Mutations in a minibinder against an Aspergillus cyanovirin-N domain-containing protein

The target is a cyanovirin-N domain-containing protein from Aspergillus.

Target sequence: MQVPQTIAILALLTSASAHAIRQDDSTEAKADFSKTCDNITVRKGGNHLEAECTKTNGEKMKSSLDLNFCIRHTYGGMEAYADGHFYGNPGCTGCQILKDSPNTLQCVCGTSQVGAFKKATLDLDIMVWNNDGLTECYGHRADSI

Starting binder sequence: MEEEFSRLAAEAYNIFTAPFTASQVPEVLRAAGEVYQQLRELIRENAERPLESEDEPTPEERMAIVDNMEKEFNEKAARILANQ

A model of the two together, with the target as the first chain:
Amino acid sequence: MQVPQTIAILALLTSASAHAIRQDDSTEAKADFSKTCDNITVRKGGNHLEAECTKTNGEKMKSSLDLNFCIRHTYGGMEAYADGHFYGNPGCTGCQILKDSPNTLQCVCGTSQVGAFKKATLDLDIMVWNNDGLTECYGHRADSI
Amino acid sequence: MEEEFSRLAAEAYNIFTAPFTASQVPEVLRAAGEVYQQLRELIRENAERPLESEDEPTPEERMAIVDNMEKEFNEKAARILANQ
Repeated sequence: MQVPQTIAILALLTSASAHAIRQDDSTEAKADFSKTCDNITVRKGGNHLEAECTKTNGEKMKSSLDLNFCIRHTYGGMEAYADGHFYGNPGCTGCQILKDSPNTLQCVCGTSQVGAFKKATLDLDIMVWNNDGLTECYGHRADSI
Repeated sequence: MEEEFSRLAAEAYNIFTAPFTASQVPEVLRAAGEVYQQLRELIRENAERPLESEDEPTPEERMAIVDNMEKEFNEKAARILANQ
């Protein structure tokens, strides 16, 4: 049974869905840049994510995204967070993309004990997406390179 | 090795965070450099030790930590000298 006006009313009553997207329910939907990007890397243990991503027109484009816009340090770990400025001391360094998991960033992060460090990983598909050939997180778009 | 690395890394951090003046730069660069050298020696001495857990940094990752500490400290010292 299909009631078009009832469906429209339910859609209006569920307009909170726009708020849910705005309220960071990202764990329900991933940004999934790695599905349309290749050659994913981080240079010299740094904080810039480089990738070659497919544009909506099918052409490929290389980009560089500063992950300080995307990640925060959690004292032995990393999490997706807008403008988290995760990189450095204190923070995480020695970053690389795992060869067998190109959506996964691995860094060495300081813990709550000063001078103690451990490896941490983060799935970048949580918040990094491909915006027409340029990687983007939280409204911060990569530079073309 | 983990405890000694952490002690030395904490010492380097304490030198990095302490305030100093332009006239003190040669002294603090020397003191920090001695700690970085001790960290590098410790890493090299233990390069063949089996890692004790999956989250323990490798020797290469530990060297990268030391290299970044030194880079950040040299940048701090350069800023202090530029402001005299």

All structures and effects on binding described here are computed, and none is measured.

(1) A10H, in the binder's helix 1, reduces predicted binding, so the starting sequence remains the working design. Alanine rests against target V114, and so does histidine. The contacts leave the loss unexplained, though a small nonpolar group may suit the valine better than a polar ring.

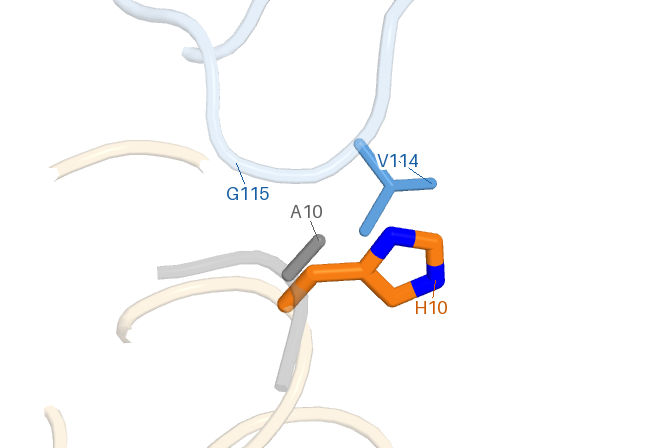
A10H beside target V114 and G115, with the old side chain in gray, the new one in orange and target residues in blue. Here and below, any dashes link polar atoms that lie close in one sampled model; the text counts only contacts that most of the models share.

(2) S6Y+M69Q, in helices 1 and 3, comes out far behind in the prediction. Binder S6 sits against target G115 and hydrogen-bonds to its backbone, while binder M69 only grazes target N89 and F117. The mutant cannot be placed reliably. Tyrosine may be too large so near the target backbone, but either mutation could be responsible.

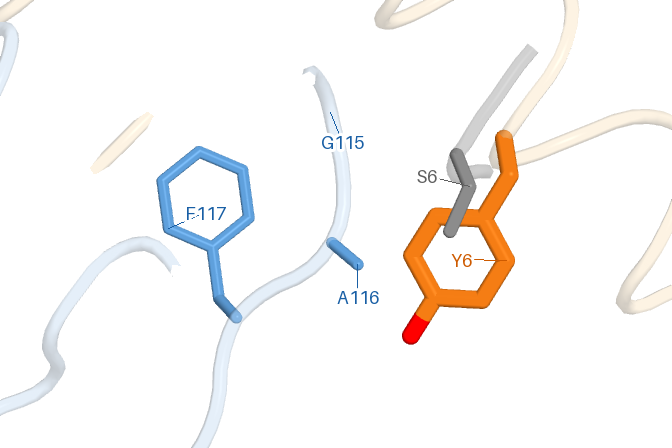
S6Y superimposed on the earlier design's pose, with target G115, A116 and F117.

(3) F5I, in helix 1, is strongly disfavored by the calculation. The phenylalanine lies against F117, on a strand of the target, and with isoleucine the binding mode becomes uncertain. Both are hydrophobic, which suggests that the ring's shape or reach matters.

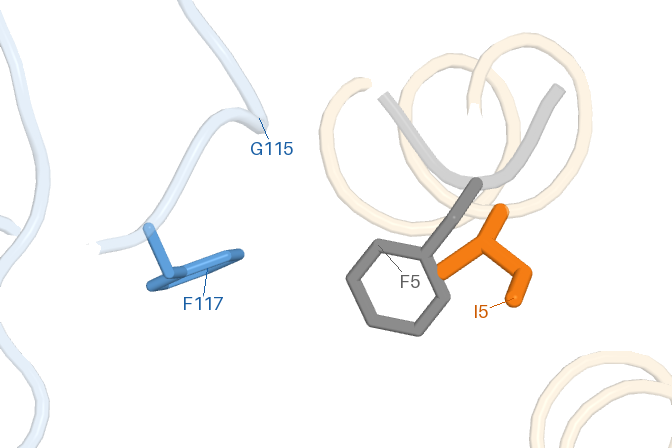
F5I near target G115 and F117.

(4) With A9Q, also in helix 1, predicted binding is much weaker. The alanine methyl fits against G115 in a target loop, and the mutant has no dependable pose. Glycine lets a helix approach closely, probably leaving too little room for glutamine.

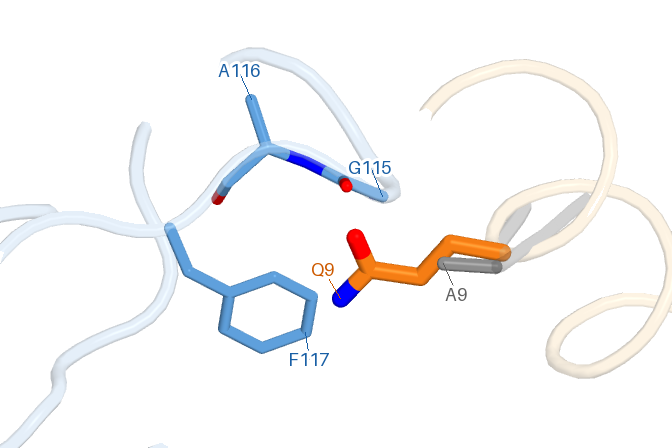
A9Q overlaid on the earlier design's pose, beside target G115, A116 and F117.

(5) N68D, in helix 3, leaves predicted binding essentially unchanged and is not kept. Asparagine leans on target T93, whereas aspartate only brushes target Y87, T93 and G94. Adding a charge at the same side-chain length seems to matter little.

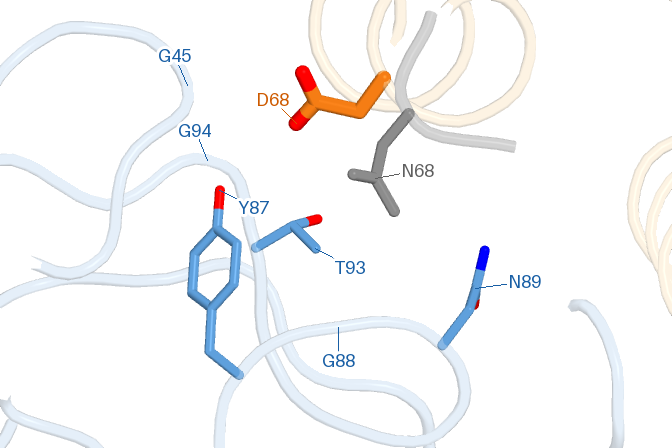
N68D among target Y87, G88, N89, T93 and G94.

(6) N68Q+M69F, both in helix 3, improves predicted binding and becomes the working design. Glutamine, a methylene longer than asparagine, keeps the contact with target T93 and reaches target Y87 and G88. Phenylalanine settles against target N89 and F117, which methionine hardly reached. Fuller packing is the likely reason, though this mutant does not separate the two contributions.

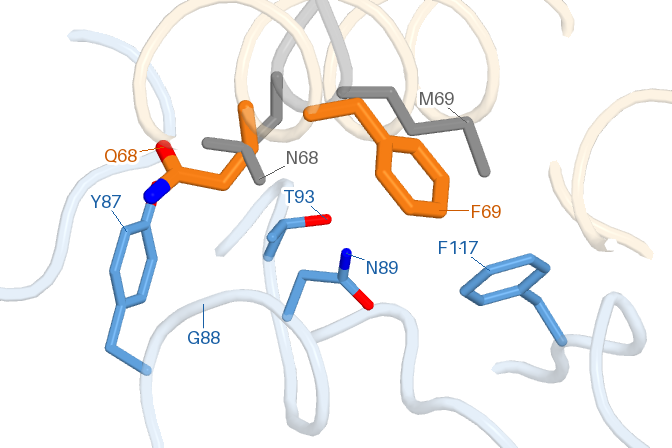
N68Q+M69F with target Y87, G88, N89, T93 and F117.

(7) Q68S is far inferior by the score. Serine gives up glutamine's contacts with target Y87 and G88 and scarcely reaches T93. Elsewhere, binder D55 gains a salt bridge to target K118, and binder E61 loses its hydrogen bond to target Q106. Since binder F69 is still present, glutamine appears to matter in its own right, probably through its length.

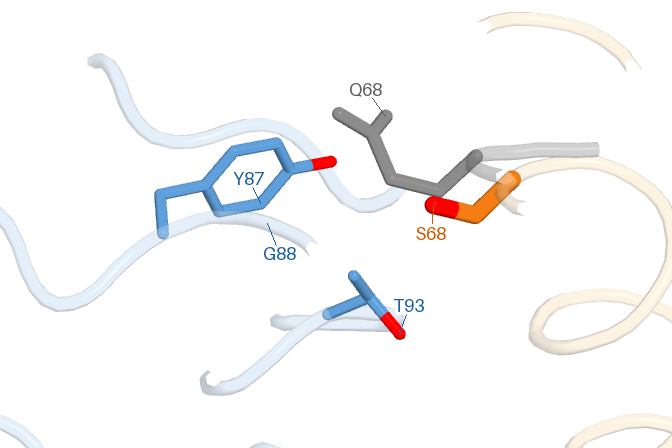
Q68S facing target Y87, G88 and T93.

(8) E2H+E61V, in helices 1 and 3, sharply reduces predicted binding. Binder E2 only skims target F117, but binder E61 contacts target V108, hydrogen-bonds to Q106 and forms a salt bridge with K119. No trustworthy complex emerges for the mutant. Putting a branched, nonpolar valine at the more engaged position is the likelier cause, but neither mutation is tested alone.

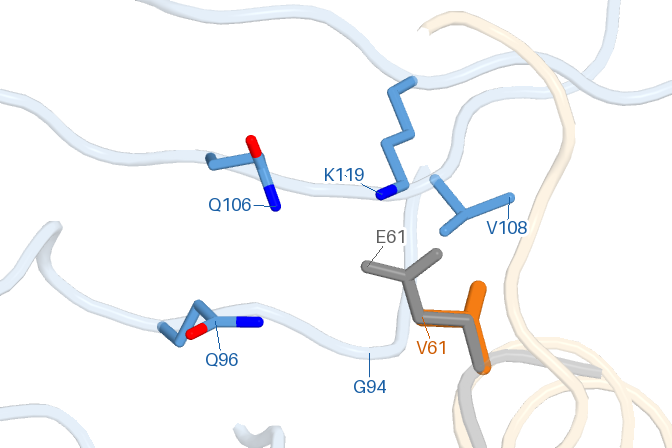
E61V superimposed on the earlier design's pose, near target Q106, V108 and K119.

(9) E61D comes out ahead in the prediction and is carried forward. The shorter aspartate still lies against target V108 and K119, but lacks glutamate's hydrogen bond to Q106 and salt bridge to K119. Binder Q68 also slips off target Y87. These losses do not explain the gain, though they suggest that the two polar bonds are dispensable.

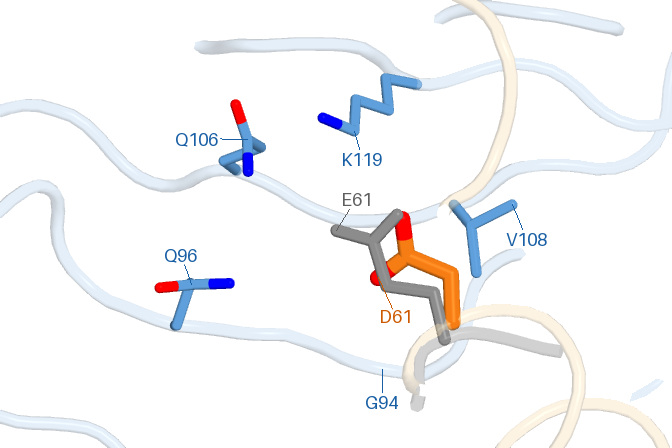
E61D near target Q106, V108 and K119.

(10) For I65Y, in helix 3, predicted binding is far weaker. Isoleucine nestles against target V108 and F117, a hydrophobic patch on the strands, and the tyrosine mutant has no well-defined placement. A long, rigid ring presumably overfills that space.

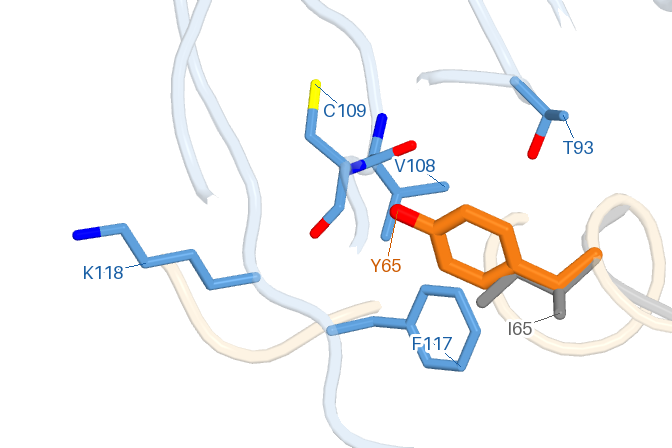
I65Y overlaid on the earlier design's pose, with target T93, V108 and F117.

(11) F69H is heavily disfavored by the calculation. Histidine retains phenylalanine's contact with target N89 but loses target F117, and a new backbone hydrogen bond from binder E54 to target K119 does not compensate. The smaller, more polar ring is probably a poor partner for the target's phenylalanine.

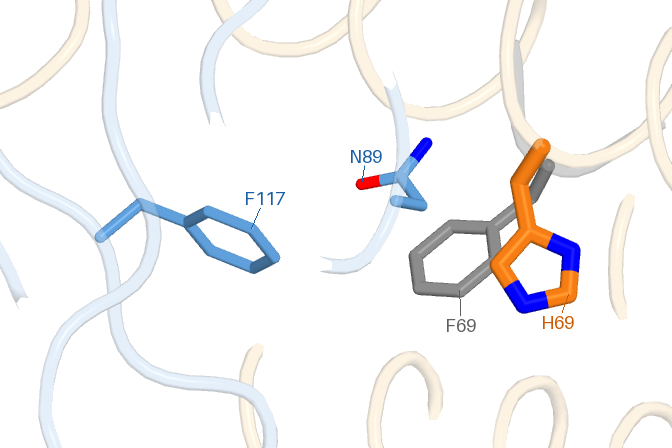
F69H beside target N89 and F117.

(12) F16L, in helix 1, gives stronger predicted binding and joins the working design. Both side chains make only glancing contact with target N89, so the effect looks indirect. Binder Y13 gains packing against target P90 and N89, the latter also seen in the starting design, while binder F5 eases away from target F117. The smaller leucine may let helix 1 seat differently.

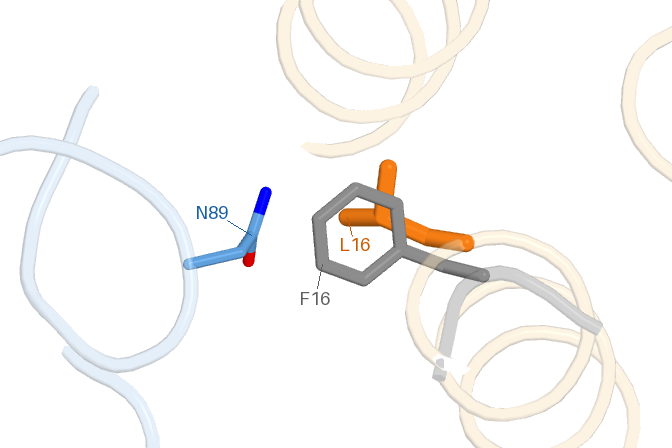
F16L near target N89.

(13) P57Y, in the binder loop before helix 3, falls far behind in the prediction. Proline tucks against target V108, F117 and K118, and with tyrosine the pose is uncertain. The mutation may both crowd this patch and loosen a loop that proline holds in shape.

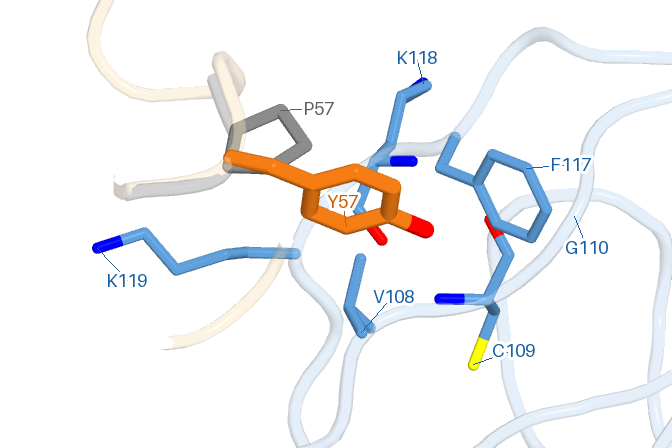
P57Y superimposed on the earlier design's pose, with target V108, F117, K118 and K119.

(14) With D55E, in the same loop, predicted binding is about the same, and the working design keeps aspartate. The backbone-to-backbone hydrogen bond with target K119 survives, packing against target K118 is lost, and binder E60 gains a salt bridge to target K44. The tolerance makes sense if this position works mainly through its backbone.

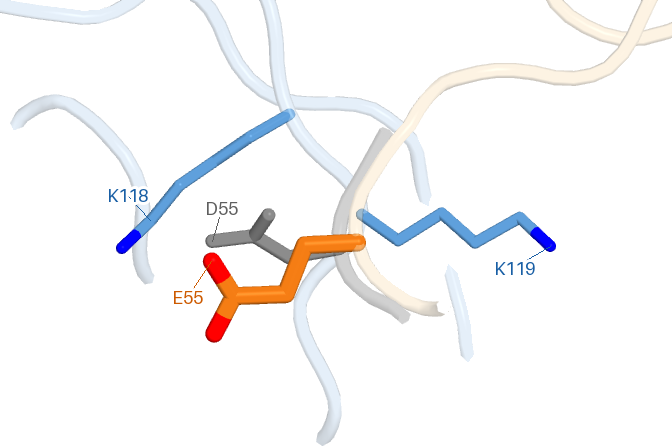
D55E alongside target K118 and K119.

(15) F5A+F69D is much inferior by the score. In the working design, binder F5 touches target G115 and F117 only lightly, while binder F69 presses against target N89 and F117. The mutant cannot be positioned with confidence. Removing two rings and placing a carboxylate near target F117 probably spoils the hydrophobic packing, although each mutation's share is unknown.

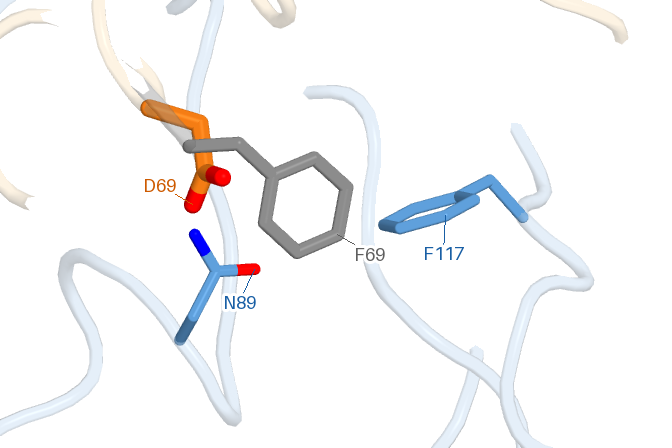
F69D overlaid on the earlier design's pose, beside target N89 and F117.

(16) I65N greatly reduces predicted binding. A polar amide replaces the isoleucine that covers target V108 and F117, and no reliable pose results. Taken with I65Y, this suggests that the position needs both hydrophobic character and moderate size.

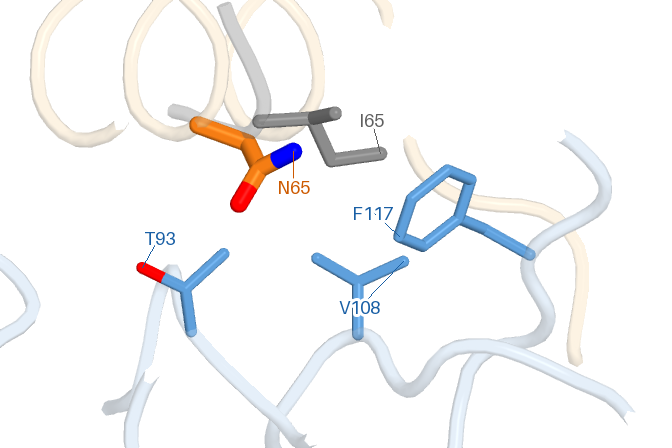
I65N superimposed on the earlier design's pose, with target T93, V108 and F117.

(17) The calculation strongly disfavors F5R+S6M, in helix 1. Binder F5 lies at the edge of target G115 and F117, and binder S6 hydrogen-bonds to the G115 backbone. The mutant's placement is unresolved. Arginine would bring charge near a hydrophobic ring, and methionine lacks serine's hydroxyl, so either could account for the loss.

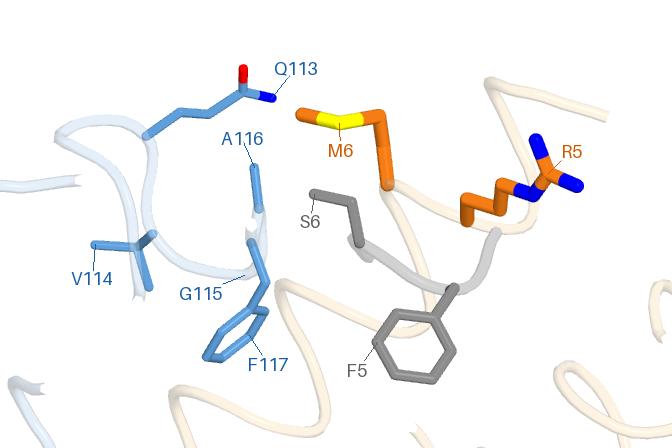
F5R+S6M overlaid on the earlier design's pose, along target Q113 to F117.

The best design overall carries F16L+E61D+N68Q+M69F, and its predicted binding is far stronger than that of the starting sequence, with a confidently modelled interface.

Final binder sequence: MEEEFSRLAAEAYNILTAPFTASQVPEVLRAAGEVYQQLRELIRENAERPLESEDEPTPEDRMAIVDQFEKEFNEKAARILANQ

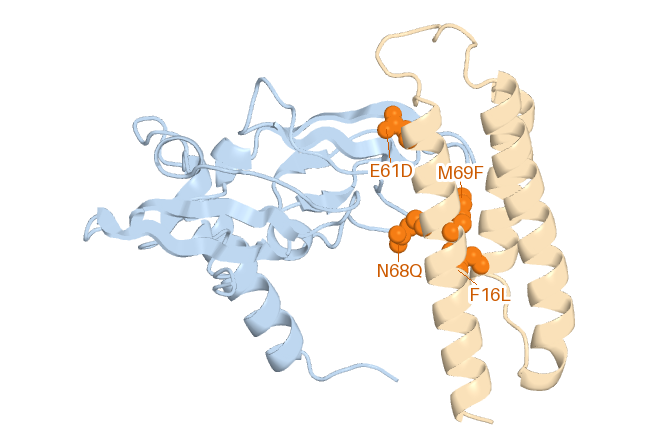
The whole final complex, with the target in pale blue, the binder in pale orange and the side chains that differ from the start as orange spheres.

The predictions favor a binder that covers target V108 and F117 with well-fitted nonpolar side chains: proline at binder position 57, isoleucine at 65 and phenylalanine at 69, which bridges target F117 and N89. Against target V114 and G115 they favor small residues, with binder A9 and A10 packing closely and S6 bonding to the backbone, although S6 is never mutated alone. Phenylalanine is worth keeping at binder position 5 despite its light final contact, and leucine is preferred to phenylalanine at 16.

Along the target loop from Y87 to T93, the modelled interface uses longer side chains with polar ends. Binder Q68 spans target Y87, G88 and T93 in the final complex, binder Y13 covers target N89, P90 and V114, and binder E72 hydrogen-bonds to the N89 backbone, though neither Y13 nor E72 is tested by mutation. Beside the strands, binder position 55 pairs its backbone with target K119 and accepts either acidic residue, while 61 does better with the shorter aspartate. On the binder, the predictions argue against bulk at 9, 10, 57 and 65, polar replacements at 65 and 69, and a side chain as short as serine at 68.